Designing a minibinder against a Microvirga LprI-domain protein

A phenylalanine projects from a helix of our target, offering a broad aromatic face for a binder to cover. The target is the lysozyme inhibitor LprI N-terminal domain-containing protein from Microvirga, or possibly one domain of it, and the binder is a 66-residue helical miniprotein. None of these binders has been made or tested, so structures and binding effects alike are predictions.

The target sequence: MLAAGCLVASLIVGPSVEADEFDPLTVFEEARALNDQWQVCAASVIRGRLQANQTAEQLAEQAFERCRARQDSLNRFLVKRVGSQSAGNVIALLLEKYQSGLIAAIAELRTRE

The starting binder: MSKEERLDELAELVPRRALPLYQELRRLGMPREQAIAVAAAVGYANEARRFARILRGESPSAEEEQ

Here is the predicted structure of the unmutated complex.
């Protein structure tokens, strides 16, 4: 029940070392993989439900809600690499674009029969 | 490969498909290196087409590179 061990661990972690080691290729590859998993999840939730009696907007909202774990995985990775404020900005921008894109895709595929 | 060379390779992807996202991230204060890597990774020119491909059961990146 000694607090001394916790102080040593905090000193060793050194957040500034992580900031100096930003690797753009690793961030690119991992963020791309996590983002692809997020988009695939959202579309897959809808695939068997294109003819459901719901609007494209309702379906897209449900899809992204059901895929929140994938969104969270990308967010956690980005927090580690670009900080929580920047990660939040990225996620918010992507969610807005992805909701619009999925809505448009659903509407298009519904007109094809 | 040096960090700067890796960044230069990624920066070439941004004008082709991710410029609007890159510009928004920079406007919101993201450092240049971070905005390049993130925009190149998750920026796509046509999200609706990409979702339509996935809804049809196709790979999201099957035809993206060419």
């Amino acid at each position: 029940m000694l607090a001394a061990g916790c102080l040593v661990a905090s000193l060793i972690v050194g957040p500034s070392v992580e900031a100096d080691e930003f690797d753009p290729l690793t961030v690119f590859e991992e963020a791309r993989a996590l983002n692809d998993q997020w988009q695939v999840c959202a579309a897959s939730v809808i695939r068997g439900r294109l003819q459901a009696n719901q609007t494209a907007e309702q379906l897209a909202e449900q899809a992204f809600e059901r895929c929140r774990a994938r969104q969270d995985s990308l967010n956690r990775f980005l927090v580690k690499r670009v900080g929580s404020q920047s990660a939040g900005n990225v996620i918010a921008l992507l969610l807005e674009k992805y909701q619009s894109g999925l809505i448009a895709a659903i509407a298009e595929l519904r007109t094809r029969e | 490969m040096s960090k700067e060379e890796r960044l230069d390779e990624l920066a070439e992807l941004v004008p082709r498909r991710a410029l609007p996202l890159y510009q928004e991230l920079r406007r919101l204060g993201m450092p240049r290196e971070q905005a390049i890597a993130v925009a190149a990774a998750v920026g796509y020119a046509n999200e609706a087409r990409r979702f339509a491909r996935i809804l049809r059961g196709e790979s999201p990146s099957a035809e993206e590179e060419q």

That phenylalanine is target Phe28. The binder's first and third helices gather around it, its second lies near target Leu93, and its fourth reaches target Leu109. Every swap changes the binder, and each mutant is compared with the working design, the best so far.

We begin with p.Leu10Ala and p.Gln34Ile, a mutant we'd expect to bind far more weakly than the working design. Leu10 covers target Pro24, Leu25 and Phe28, whereas alanine makes no steady contact. In the third helix, Ile34 trades target Phe22 and Val82 for Val27. Uncovering the greasy patch is a plausible cost, though either swap could be responsible.

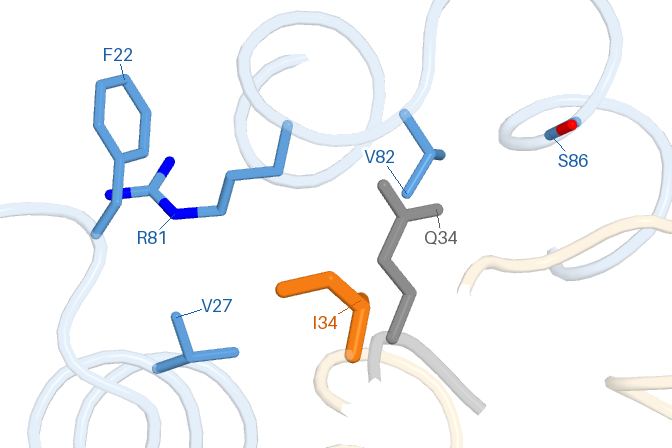
The p.Gln34Ile swap near target Phe22, Val27 and Val82, with the old side chain gray, the new one orange and the target's residues blue. The close-ups each come from a single predicted structure, whose polar contacts are dashed; the discussion ignores those that don't recur across predictions.

The modeled complex suggests that p.Leu28Gln with p.Leu55Ala leaves binding about unchanged. Gln28 stays against target Asn89 and adds a hydrogen bond. Leu55 spans target Ala43, Ile46, Ala105, Ile106 and Leu109, and alanine retains only Ile46. Binder Ala52 takes over contact with Leu109, which may cushion the loss.

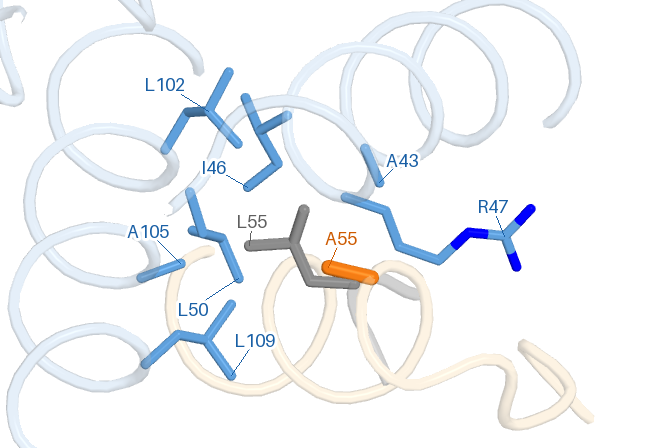
The p.Leu55Ala swap near target Ala43, Ile46, Ala105 and Leu109.

Next come p.Glu24Met and p.Ala40Gln, and the result is predicted to be a looser binder. Met24 still rests on target Leu93, and Gln40 on target Phe28. However, the binder's first helix gives up contacts with target Pro24, Leu25 and Phe28. Perhaps the longer, polar glutamine crowds that helix away from the ring.

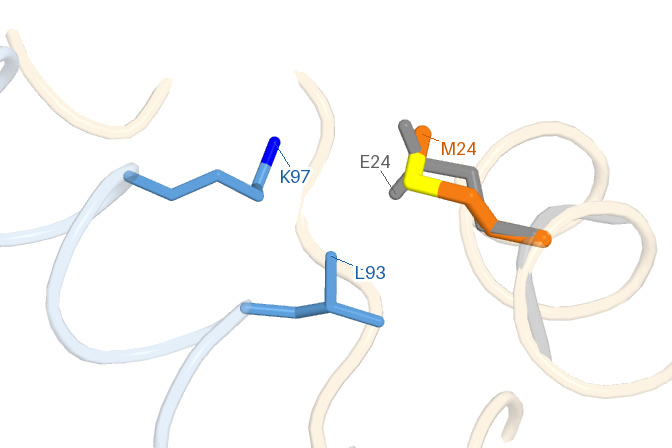
The p.Glu24Met swap beside target Leu93 and Lys97.

For predicted binding, p.Ala41Ile is highly detrimental. Ala41, in the third helix, nestles against target Phe28, Ala31 and Arg32. Isoleucine loses Arg32, and although binder Tyr44 and Ala45 find new contacts, the second helix lets go of target Asn89 and Val90. This lone swap suggests that a branched side chain wedges the partners apart where a methyl group fits.

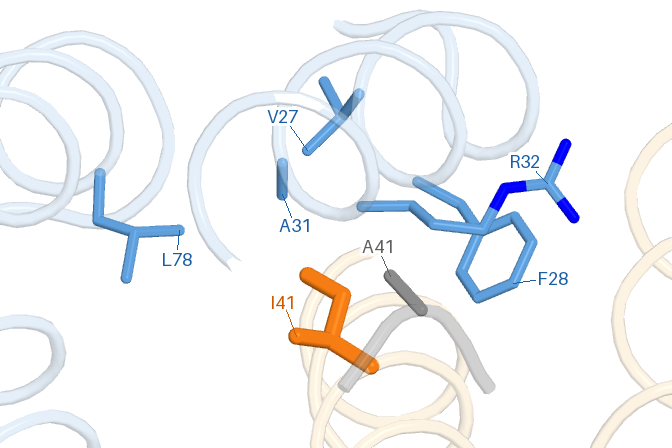
The p.Ala41Ile swap among target Phe28, Ala31 and Arg32.

With p.Glu24Trp and p.Gln34Met, we'd expect weaker binding. Tryptophan reaches target Asn89 as well as Leu93, while Met34 keeps target Phe22 but exchanges Val82 for Val27. Contacts shift along the first helix, and binder Leu13 leaves target Phe28. Extra hydrophobic surface apparently does not ensure a better fit.

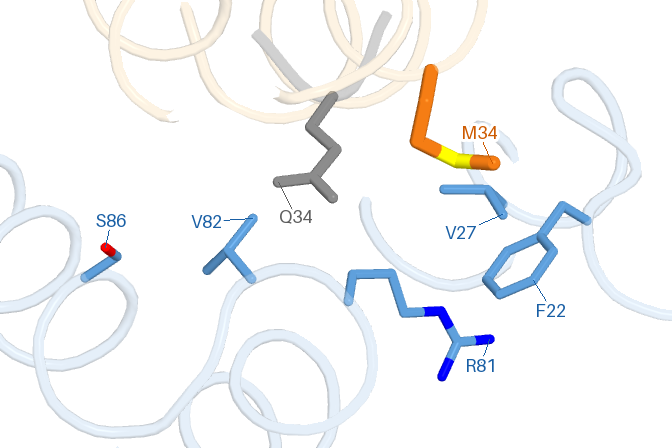
The p.Gln34Met swap near target Phe22, Val27 and Val82.

Modeling suggests that p.Arg17Leu with p.Arg56Pro loosens binding greatly. Binder Arg17, in a loop, lies near target Arg32, and binder Arg56 near target Arg112, so removing like charges might seem helpful. But Leu17 finds no steady partner, and Pro56 loses target Leu109 and only grazes Arg47. Proline, lacking a backbone NH, may also distort the end of the fourth helix.

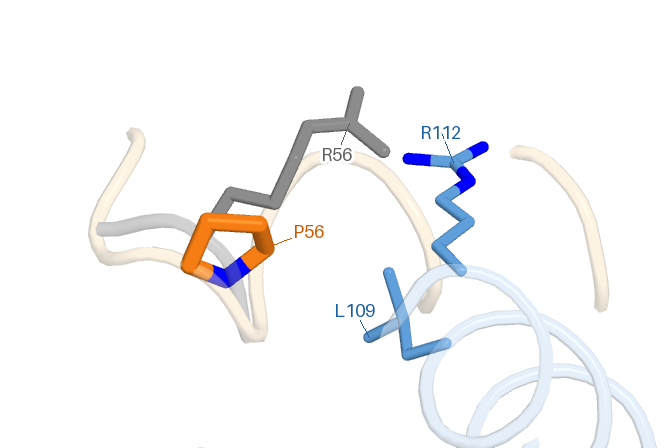
The p.Arg56Pro swap with target Leu109 and Arg112.

The mutant carrying p.Tyr44His and p.Ala48Leu is predicted to bind about as tightly as the working design. Tyr44, in a loop, only brushes the target around Asp36, while His44 makes a backbone hydrogen bond with target Lys97. Leu48 touches target Ala104 where alanine touches Gly101, so there seems to be room here, but no evident reward.

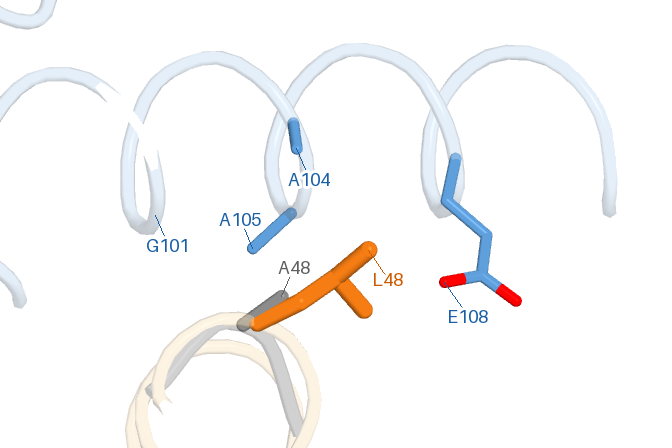
The p.Ala48Leu swap near target Gly101 and Ala104.

Together, p.Ala40Ile and p.Arg56Met are computed to be strongly detrimental. Ala40 normally meets target Phe28, and Arg56 target Leu109, but this mutant has no reliable placement, so contacts cannot explain the result. Both replacements of Ala40 add bulk and both of Arg56 remove a charge, yet each comes with a second swap, leaving the blame uncertain.

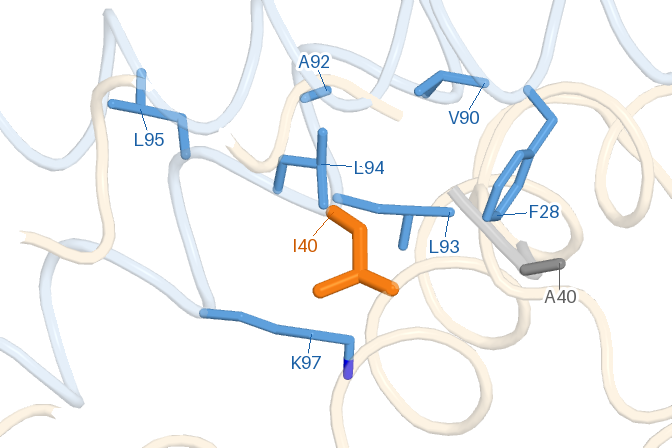
The p.Ala40Ile swap, laid onto the working design's pose, with target Phe28, Leu93 and Leu94.

For p.Glu47Asp with p.Leu55Ile, we'd expect stronger binding. Binder Glu47 leans on target Tyr98; the shorter aspartate keeps that contact and forms a salt bridge with target Lys97. Ile55 gives up target Ala105 and Ile106, retains Ala43, Ile46 and Leu109, and adds a backbone hydrogen bond with target Arg47. Binder Tyr44 also gains a backbone bond with Lys97. These polar links may explain the gain, and the pair becomes our working design.

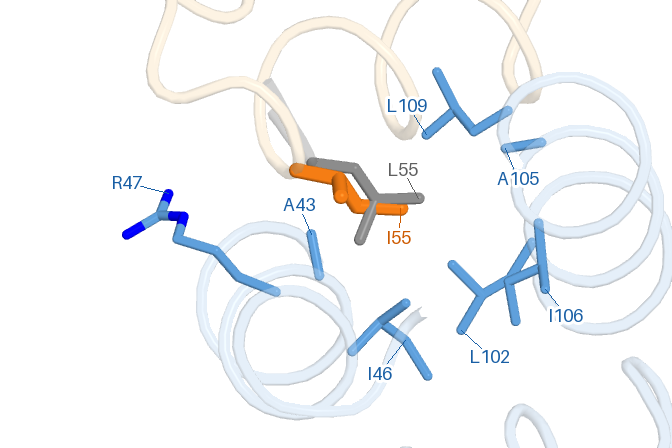
The p.Leu55Ile swap among target Ala43, Ile46, Arg47 and Leu109.

The model suggests that p.Glu33Asp makes little difference to binding. Both acids, at the start of the third helix, rest against target Phe22. Neither has a charged partner there, so the exact reach probably matters little.

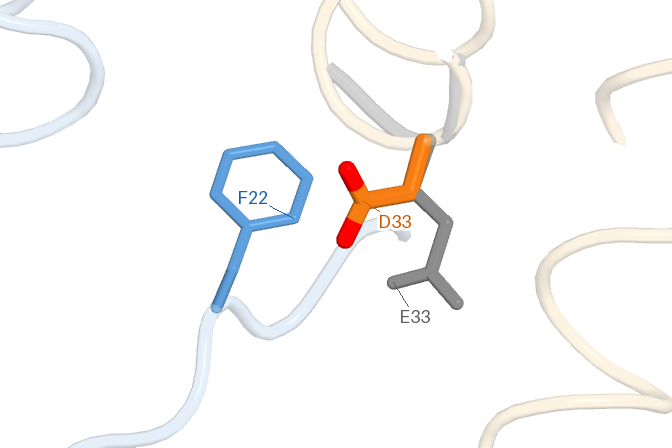
The p.Glu33Asp swap beside target Phe22.

Combining p.Tyr44Ala and p.Arg50Lys gives a binder predicted to be about as tight as the working design. Ala44 loses the hydrogen bonds that tyrosine now makes with target Asp36 and Lys97. Lys50 preserves arginine's salt bridge to Asp36 and hydrogen bond to target Gln39, suggesting that either positive side chain can serve.

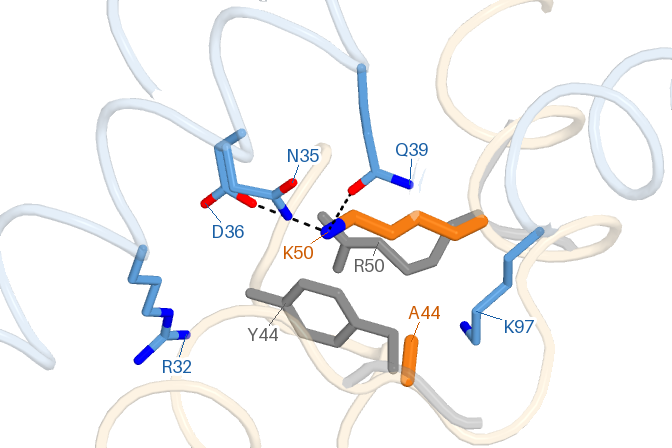
The p.Arg50Lys and p.Tyr44Ala swaps near target Asp36, Gln39 and Lys97.

For predicted binding, p.Lys3Arg is beneficial. At the start of the first helix, lysine touches target Pro24, whereas arginine lies against target Leu25 and forms a salt bridge with Asp23. Binder Leu7 also picks up Leu25. The longer reach and broad guanidinium group probably suit this acid at the rim of a greasy patch. The swap earns the credit alone and joins the working design.

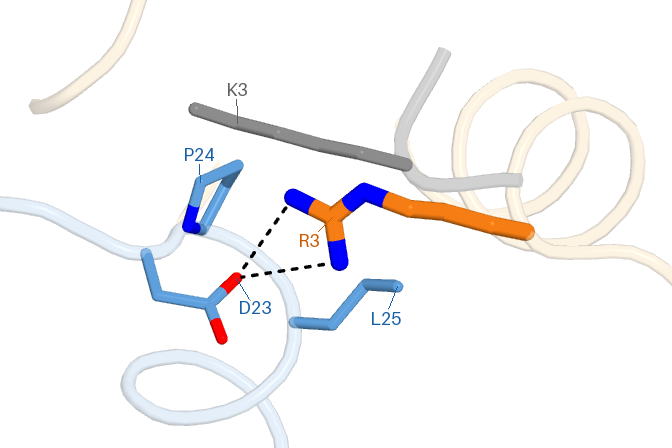
The p.Lys3Arg swap near target Asp23, Pro24 and Leu25, with the old binder laid onto the new pose.

With p.Glu33Asp and p.Ile55Val, we'd expect binding on par with the working design. Asp33 loses target Pro24 and scarcely reaches Phe22. Valine keeps isoleucine's hydrophobic partners and the backbone bond with target Arg47, so a smaller branched side chain seems sufficient.

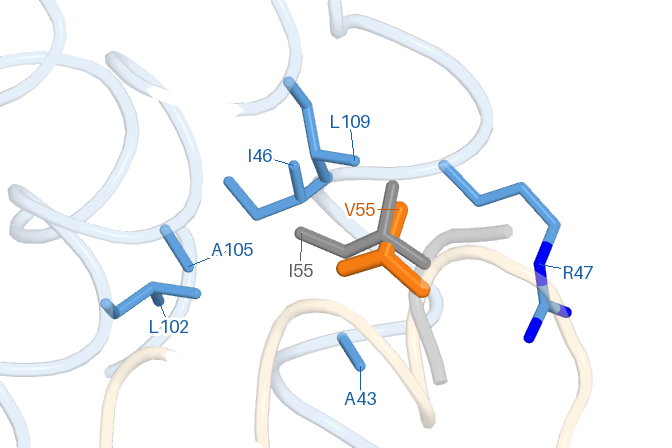
The p.Ile55Val swap among target Ala43, Ile46, Arg47 and Leu109.

The modeled complex suggests that p.Ala37Val with p.Asp47Glu loosens binding. Val37, in the third helix, adds target Val27 and Phe28 to alanine's Phe22 and Pro24, but binder Arg3 loses its salt bridge to Asp23. Glu47 hydrogen-bonds to target Gln39 and forfeits the bridge to Lys97. The broken charge pairs may outweigh the new packing, though we cannot separate the swaps.

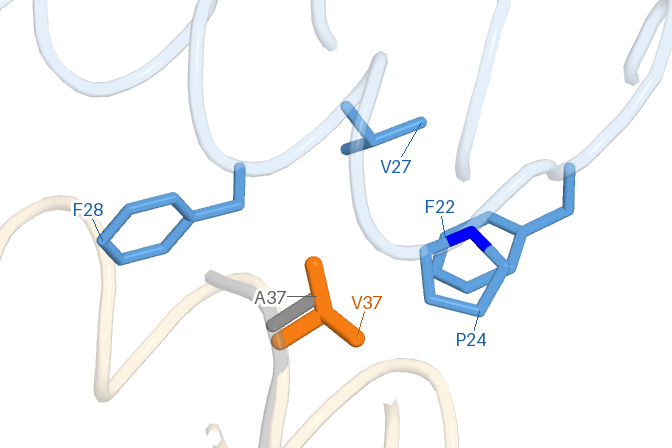
The p.Ala37Val swap among target Phe22, Pro24, Val27 and Phe28.

Now consider p.Leu21Met, predicted to give about as tight a binder as the working design. Leucine, in the second helix, touches target Leu93, while flexible methionine lies along target Lys97 instead. One modest contact seems to replace another.

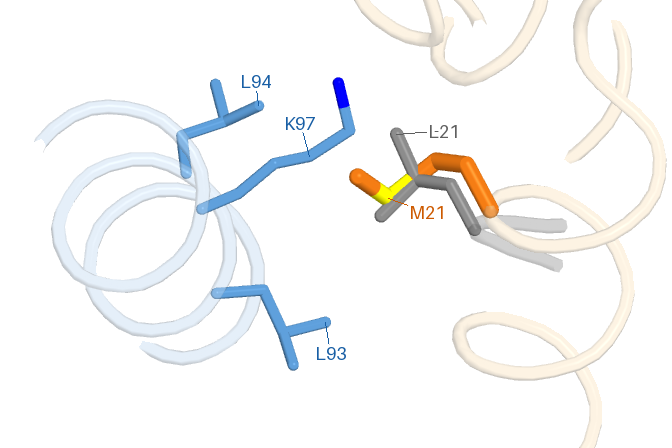
The p.Leu21Met swap near target Leu93 and Lys97.

Taken together, p.Asp8Met and p.Ile54Leu are predicted to be beneficial. Neither residue at binder position 8 steadily touches the target. Leu54 moves from target Val40 and Ala43 to Gln39, keeping the backbone bond with target Arg47. Elsewhere, binder Ala48 gains target Ala104 and binder Pro60 gains Asp36, while some other contacts lapse. These shifts offer no clear explanation. Both swaps enter the working design.

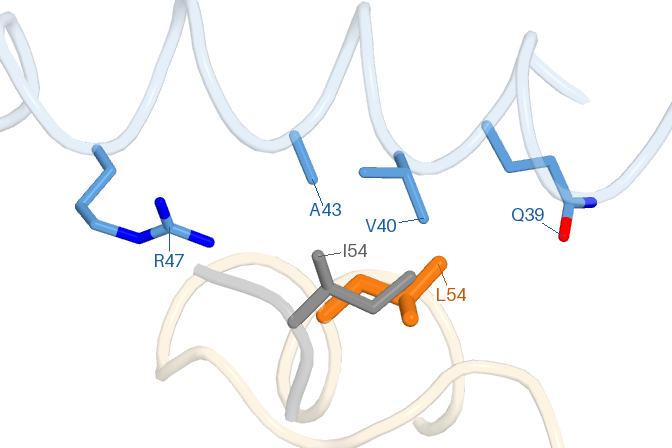
The p.Ile54Leu swap near target Gln39, Val40, Ala43 and Arg47.

For p.Leu28Lys, we'd expect binding much like the working design's. Lysine keeps leucine's contact with target Asn89 and extends to Leu93. With glutamine also tolerated here in a paired mutant, this second-helix position appears permissive.

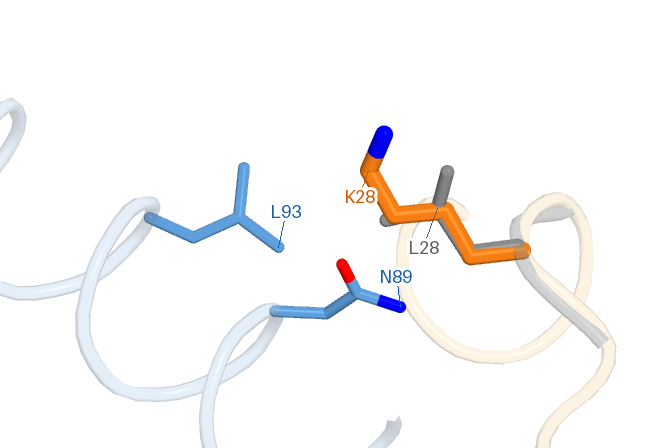
The p.Leu28Lys swap beside target Asn89 and Leu93.

The best design overall carries p.Lys3Arg, p.Asp8Met, p.Glu47Asp, p.Ile54Leu and p.Leu55Ile. It has a confidently modeled interface and is predicted to bind far better than the starting binder.

Its sequence: MSREERLMELAELVPRRALPLYQELRRLGMPREQAIAVAAAVGYANDARRFARLIRGESPSAEEEQ

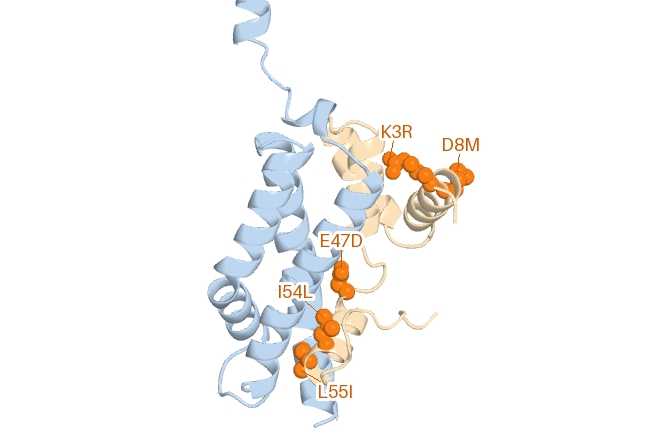
The whole final complex, with the target pale blue, the binder pale orange and the side chains that differ from the start as orange spheres.

What does this target want? The predictions favor hydrophobic cover for target Pro24, Leu25 and Phe28, supplied by binder Leu7, Leu10 and Leu13, with small residues on the closely approaching third helix. The case is clearest for binder Ala41, and only suggestive for Ala37 and Ala40. Binder Val38, Val42 and Phe51 lie against target Val90, Leu94 and Tyr98 respectively, though their importance is untested.

Around this core, the predictions favor well-placed charges: binder Arg3 for target Asp23, arginine or lysine at binder position 50 for target Asp36, and probably binder Asp47 for target Lys97. Near target Ile46 and Arg47, they support leucine at binder position 54 and isoleucine or valine at 55. Binder positions 21, 28, 33 and 44 seem to allow some freedom.

Above all, the predictions argue against crowding target Phe28. From paired swaps only, they also caution against shrinking binder Leu10, replacing Glu24 or Gln34 with hydrophobic residues, or removing Arg17 or Arg56 merely because a like charge sits nearby.